Target, a DNA binding protein: MLEEKEYKAFMALAKSIRAGQDIRKEYGNDYRIENMVVFAGALHTAYIELYNNWPSVKEVYASLYKLQRHGLVNVNKRGRYRSASFGLSQKGIEYIKSLKGAK

Starting binder, a nanobody (VHH): QVKLEESGGGSVQAGGSLRLSCAASGHTYGILFMGWFRQVPGKEREGVARIRVRDGKTWYADSVRDRFTISQDNAKNTVYLQMNSLKLEDTAIYYCTLLIADLRGPYWAYDVWGQGTQVTVSS

Structure prediction before any mutation:
Amino acid sequence: MLEEKEYKAFMALAKSIRAGQDIRKEYGNDYRIENMVVFAGALHTAYIELYNNWPSVKEVYASLYKLQRHGLVNVNKRGRYRSASFGLSQKGIEYIKSLKGAK
Amino acid sequence: QVKLEESGGGSVQAGGSLRLSCAASGHTYGILFMGWFRQVPGKEREGVARIRVRDGKTWYADSVRDRFTISQDNAKNTVYLQMNSLKLEDTAIYYCTLLIADLRGPYWAYDVWGQGTQVTVSS
């Protein structure tokens, strides 16, 4: 269903959100996964960690907007952070859960 | 709140070496990754190297693998880029970047960028 580029970008987003949750748990500051967002820098870093590959920032954004069209990713262009931020939609969270069983 | 100070740029002949430094100061609590990007005017910034602070693991762009080495000095909050066997195509503005944890909102981290340092490689 997803092309390889979109799948990799989605997994990078999921990894970045998980890393944020892990760090917050360490400090006793818990956020629910559906309320977590990341900026491009953290997401791009997670992509590199997962795939040892340096996509252009433009390519990553294109994949994230395609994922938004598929209903898997929420994009917040307007907000108090002034940069685009990315989160998992409810459908995206359900998709991740289905993948955990497939590994 | 974090300030980055880049140094070590300059001009060098092809085949030569340069060492870039980037020192972080101010509120340096929570640095997760350090790295370098570069930009040729008129082109997009491209990644060069990244290091994970907690364990020192590194990643390199294919164009610089085996020629450039990223390293860190955690006591000084400093990241280095040793650039060997420099080529004309390595000419660019080099930017230091950090990924810093931030627990105050729904995001968990953000990146900070230096002002850039020029590296010029001539034949």

Residues are numbered sequentially along each chain, not by an antibody scheme. The site has two main parts. On one side, the binder's CDR3 lies across the target helix bearing S16, G20, I23 and R24 and the loop around V37 and F39. On the other, CDR1, CDR2 and framework residues meet target T45, I48 and E49 on another helix, along with nearby W54. Every structure and binding change described here comes from computer prediction, with nothing measured in the lab. Each design is built on and compared with the working design, the best so far, which at first is the starting nanobody.

Predicted affinity class for R104->W + P106->G: severely compromised. In CDR3, R104 only grazes target Y31, while P106 rests against target V37 and shares a backbone hydrogen bond with it. The mutant cannot be placed reliably, so its contacts are unknown. Glycine may loosen a loop that proline holds in shape, though the bulky tryptophan could also be responsible.

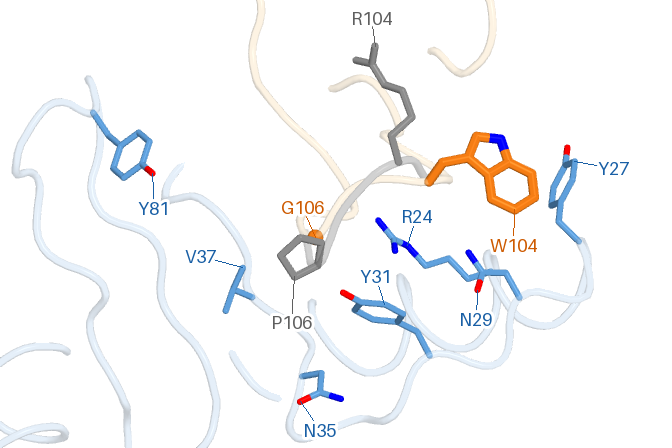
P106->G and R104->W near target R24, Y31 and V37, with old side chains in gray, new ones in orange and target residues in blue. In every panel, a dashed line is a polar contact in that particular model; the text counts only contacts that most of the models share.

For L99->E + P106->V, the model expects binding to fall sharply. CDR3's L99 sits against target A42 and T45, where glutamate would put a charge on a largely nonpolar patch. Valine keeps position 106 hydrophobic but lacks proline's backbone constraint. Either could be costly, and no trustworthy complex emerges to tell them apart.

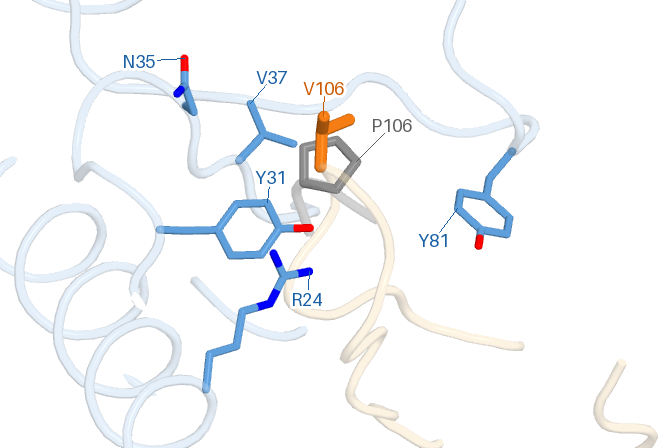
P106->V near target R24, Y31 and V37.

Here's the takeaway for W59->Y + W108->L: predicted binding deteriorates. In CDR2, tyrosine keeps W59's contacts with target I48 and E49 but loses N52. In CDR3, leucine gives up W108's hydrogen bond to the target S16 backbone and its reach to A19, I23, M36 and A42. New contacts with target V37 and V38 apparently cannot make up for the two smaller side chains.

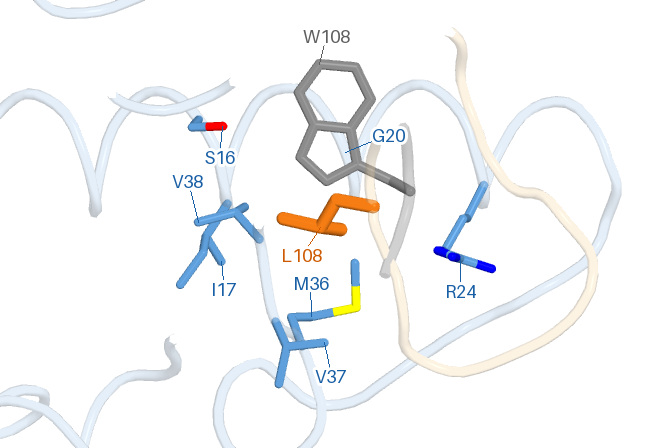
W108->L near target S16, G20, V37 and V38.

Here's what D111->E does to this binder: it raises predicted affinity. This CDR3 residue lies at the edge of the interface, just brushing target G41 both before and after. The mutation keeps the charge and adds one methylene group, while binder L103 and W108 lose contacts with target N29 and M36, respectively. The contacts do not explain the gain. E111 enters the working design.

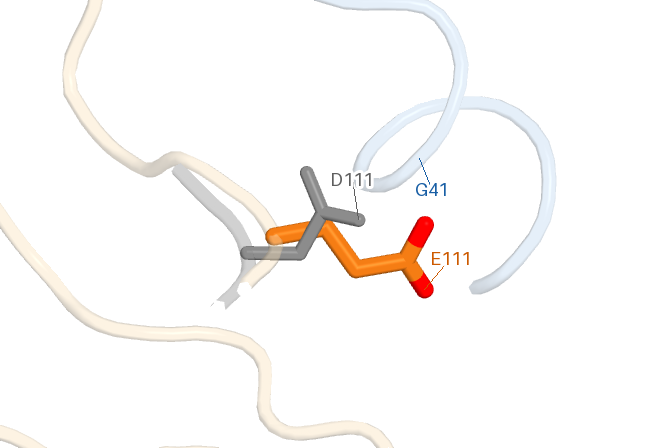
D111->E beside target G41.

Affinity class for R50->Q, as modelled: essentially unaltered. CDR2's R50 hydrogen-bonds to target T45 and leans on W54. Glutamine loses that bond but keeps W54 and adds I48, while binder W108 gains a hydrogen bond to target S16. These changes may offset one another, and a positive charge at position 50 seems dispensable. The working design keeps R50.

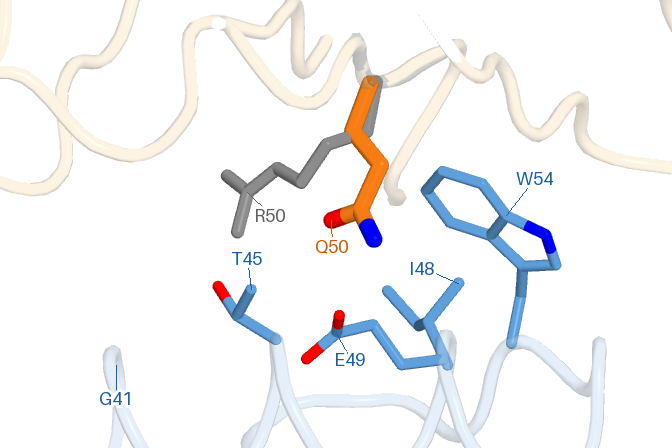
R50->Q near target T45, I48 and W54.

For F33->W + L103->V, the model expects binding to drop steeply. In CDR1, tryptophan touches the same target T45 and E49 as phenylalanine. In CDR3, valine keeps L103's contact with target Y27, loses I23 and R24, and makes its backbone hydrogen bond to N29 instead of R24. Binder P106 also leaves target Y31 and V37. Valine's branching close to the backbone may distort the loop, although W33 could share the blame.

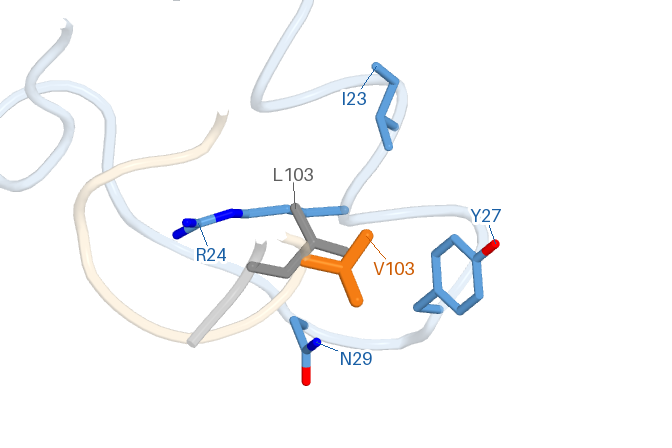
L103->V near target I23, R24, Y27 and N29.

Here's the takeaway for A109->P: predicted binding deteriorates badly. A109, in CDR3, hardly meets target F39, whereas proline settles against A42. Backbone hydrogen bonds rearrange, with new ones forming along CDR3 as those from binder L103 to target R24 and binder Y60 to target W54 disappear. Proline restricts the backbone and has no amide hydrogen, so it probably reshapes the loop and shifts the whole binder.

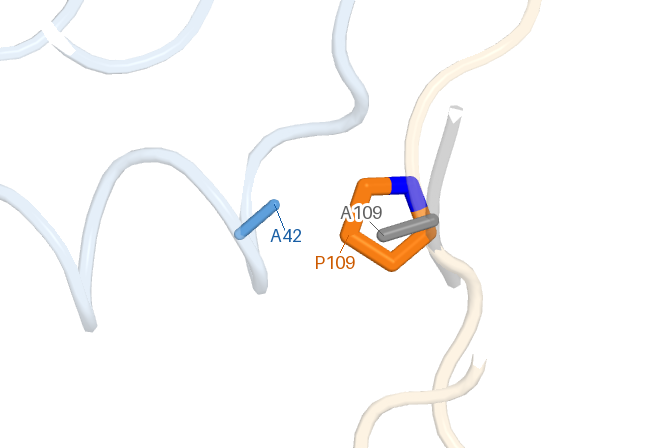
A109->P beside target A42.

Here's what W59->V + P106->Y does to this binder: it greatly lowers predicted affinity. In the working design, W59 spans target I48, E49, N52 and W54, and P106 lies against target Y31 and V37. The mutant has no dependable modelled position. Valine is probably too small to cover the first patch, and tyrosine may crowd or relax the loop at the second.

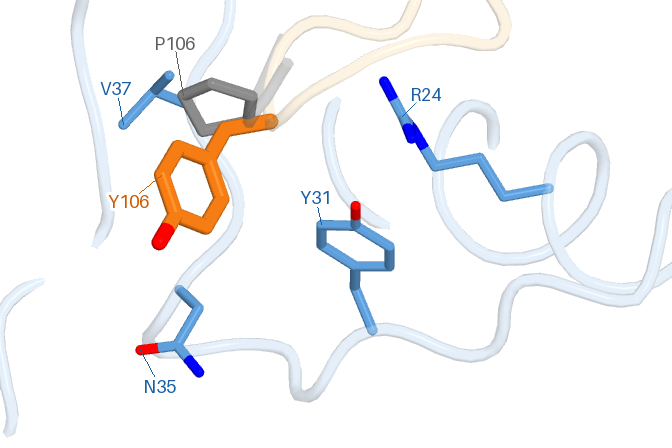
P106->Y near target Y31, N35 and V37.

Computed affinity class for P106->W + W108->I: heavily compromised. Again, the model cannot settle on how the proteins meet. Isoleucine can neither donate W108's side-chain hydrogen bond to target S16 nor match its flat surface against A19, G20 and I23. A tryptophan in place of the proline beside target V37 is evidently no substitute.

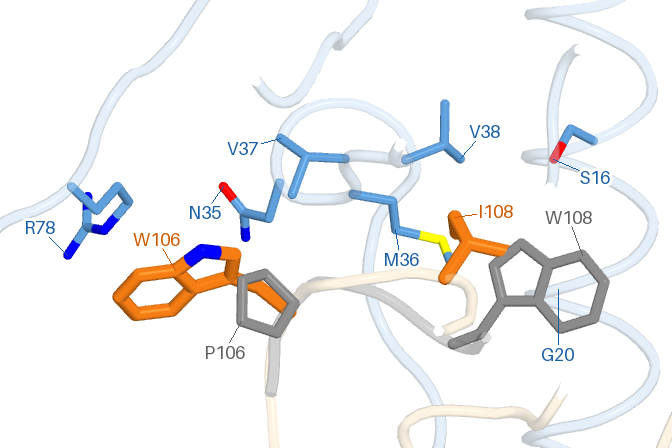
W108->I and P106->W near target S16, G20, M36 and V37.

For R50->K + Y107->V, the model expects binding to rise. Lysine preserves the hydrogen bond to target T45 and the contact with W54, and also nestles against T45. In CDR3, valine retains Y107's backbone hydrogen bond to target R24 and its contacts with V37 and F39, and adds Y81. A compact hydrophobic side chain seems sufficient here, though neither mutation can be credited alone. Both join the working design.

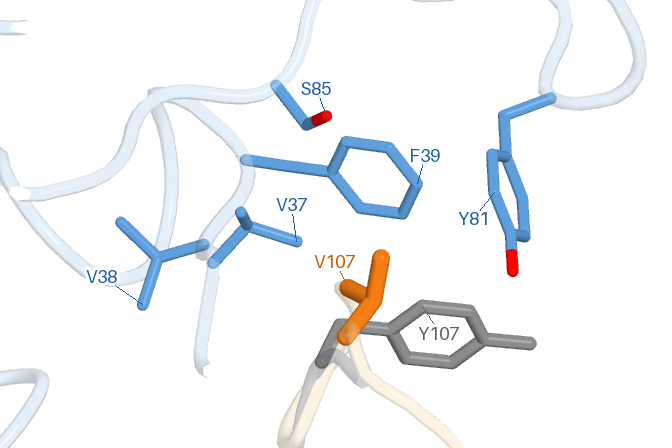
Y107->V near target V37, F39 and Y81.

Here's the takeaway for P106->L + V107->M: modelled binding weakens. Leucine touches target N35 but loses the proline's backbone hydrogen bond with V37, and binder W108 loses its own backbone bond to that residue. Methionine holds on to target R24, V37 and F39 while trading Y81 for S85. The two backbones apparently fit together less well.

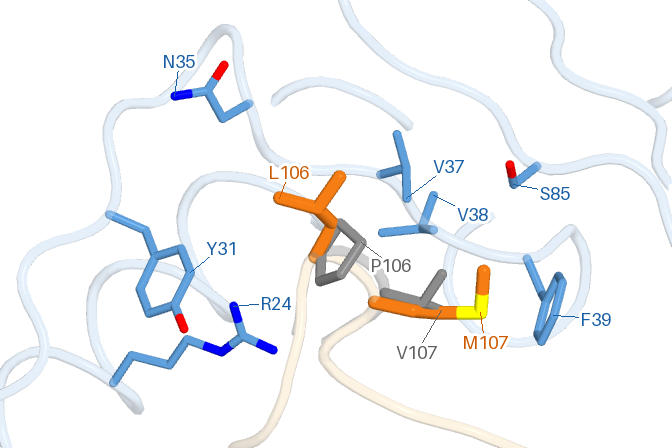
V107->M and P106->L near target N35, V37, F39 and S85.

Here's what K50->R + R104->S does to this binder: it reduces predicted affinity. Restoring arginine at position 50 keeps the hydrogen bond to target T45 but loses lysine's close fit against it. At position 104, the working design has a backbone hydrogen bond to target R24, which serine only skims. Either loss could matter, so this does not establish that lysine beats arginine.

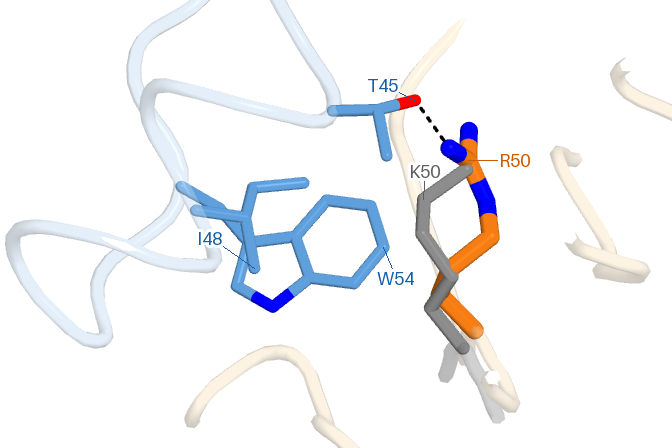
K50->R near target T45, I48 and W54.

Predicted affinity class for L103->A + E111->N: improved. Alanine keeps leucine's backbone hydrogen bonds to target R24 and N29 and its contact with Y27, suggesting that a methyl group is enough. Asparagine removes a charge and eases E111's contact with target G41 to a light touch on G41 and A42. Binder P106 gains a backbone bond to target R24, while it and W108 lose theirs to V37. The contacts offer no clear cause for the gain. Both mutations pass into the working design.

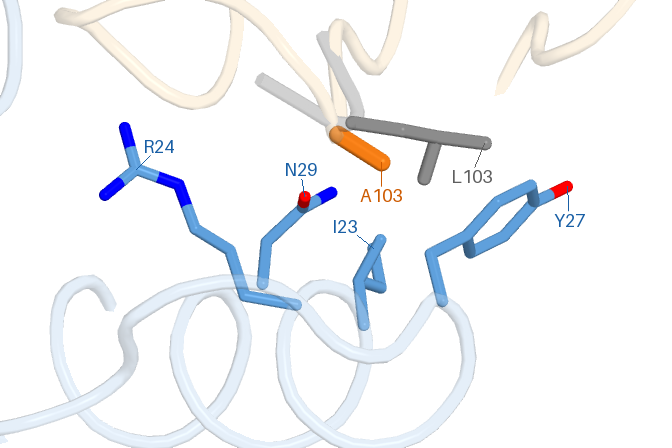
L103->A near target R24, Y27 and N29.

For A103->G + Y110->E, the model expects binding to fall a long way. Glycine keeps the backbone hydrogen bond to target N29 but loses the one to R24 and the contact with Y27. Further along CDR3, glutamate still meets target F39, but offers a charge where tyrosine offered an aromatic ring. Both added flexibility and poorer hydrophobic contact are plausible causes.

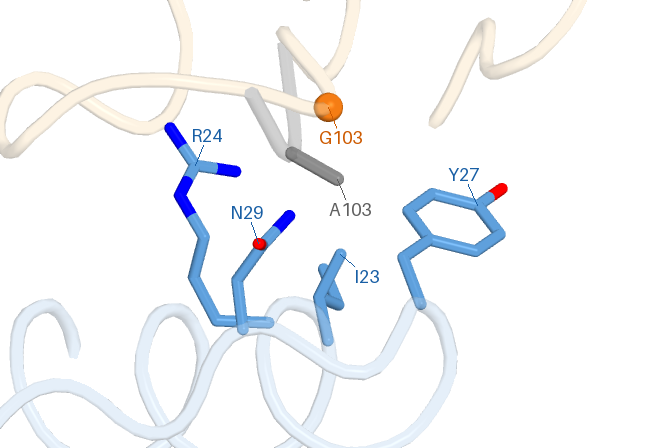
A103->G near target R24, Y27 and N29.

Here's the takeaway for A103->D + N111->D: computed binding declines. Like glycine, aspartate at position 103 keeps only the backbone bond to target N29, and it forms no salt bridge with nearby R24. D111 remains peripheral, beside target G41. Losing the nonpolar contact with target Y27 may contribute, as may the added negative charge at either position.

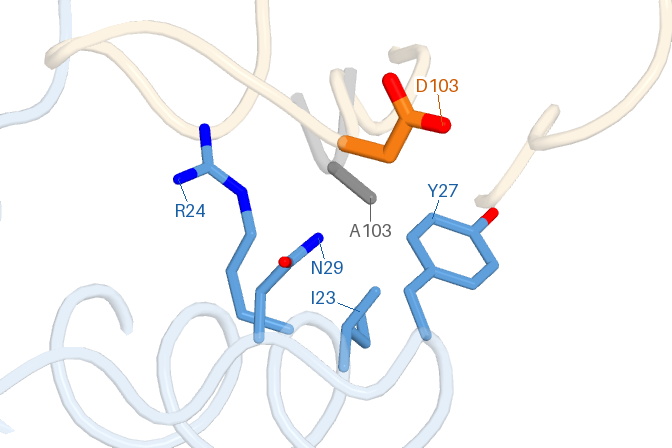
A103->D near target R24, Y27 and N29.

Here's what V107->S + W108->D does to this binder: it sharply lowers predicted affinity. Serine makes a backbone hydrogen bond to target R24 but abandons valine's contacts with V37, V38, F39 and Y81. Aspartate touches target V38 and forms a backbone bond with V37, yet loses tryptophan's hold on the helix from S16 to I23. The new bonds seem a poor exchange for so much nonpolar surface.

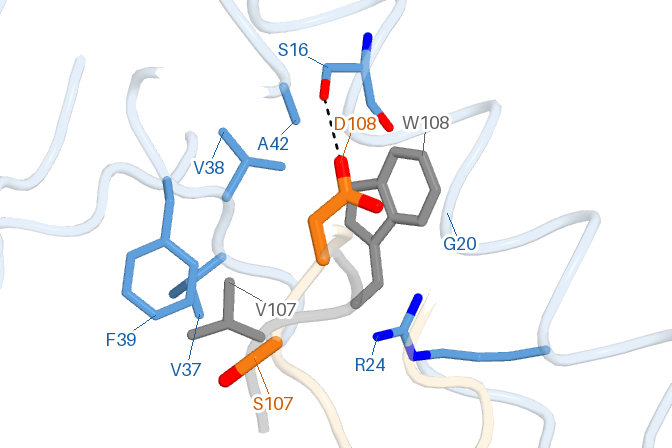
W108->D and V107->S near target S16, G20, V37 and F39.

The best design overall is the one produced by L103->A + E111->N. Relative to the start, it carries R50->K + L103->A + Y107->V + D111->N. Its interface is confidently modelled, and it is predicted to bind far better than the starting nanobody.

Final sequence: QVKLEESGGGSVQAGGSLRLSCAASGHTYGILFMGWFRQVPGKEREGVAKIRVRDGKTWYADSVRDRFTISQDNAKNTVYLQMNSLKLEDTAIYYCTLLIADARGPVWAYNVWGQGTQVTVSS

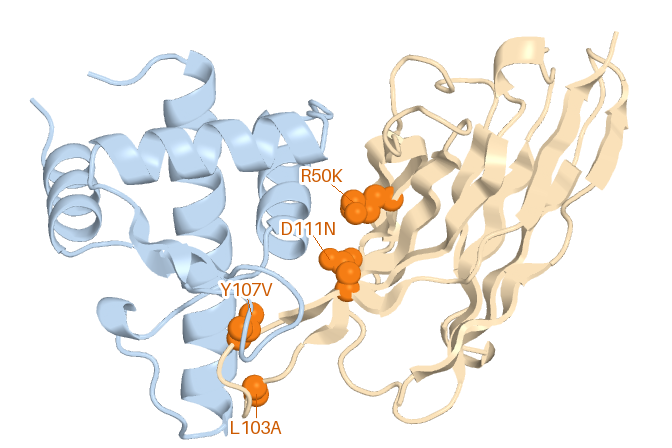
The whole final complex, with the target in pale blue, the binder in pale orange and side chains that differ from the start as orange spheres.

Against this target, the predictions favor a CDR3 that keeps its shape and presents nonpolar side chains. That means tryptophan at binder position 108 for the target's S16 helix, a compact hydrophobe such as valine at 107 for target V37, F39 and Y81, and proline at 106. Alanine at 103 suits target Y27 while allowing backbone hydrogen bonds to R24 and N29. Binder L99 and Y110 supply hydrophobic surface for target A42 and F39, respectively.

On the other side, the favored design keeps W59 across target I48 and W54, F33 against target T45 and E49, and R52 in a salt bridge with target E49. Binder Y60 adds a backbone bond to target W54. Position 50 accepts a long polar side chain, with lysine in the best design, and peripheral position 111 does well with glutamate or asparagine.

The predictions argue against proline at 109, replacing P106, shrinking W59 or W108, and placing acidic residues at 99, 103, 108 or 110. Only the first of these warnings rests on a single mutation. The others come from pairs, so they are less certain for any one position.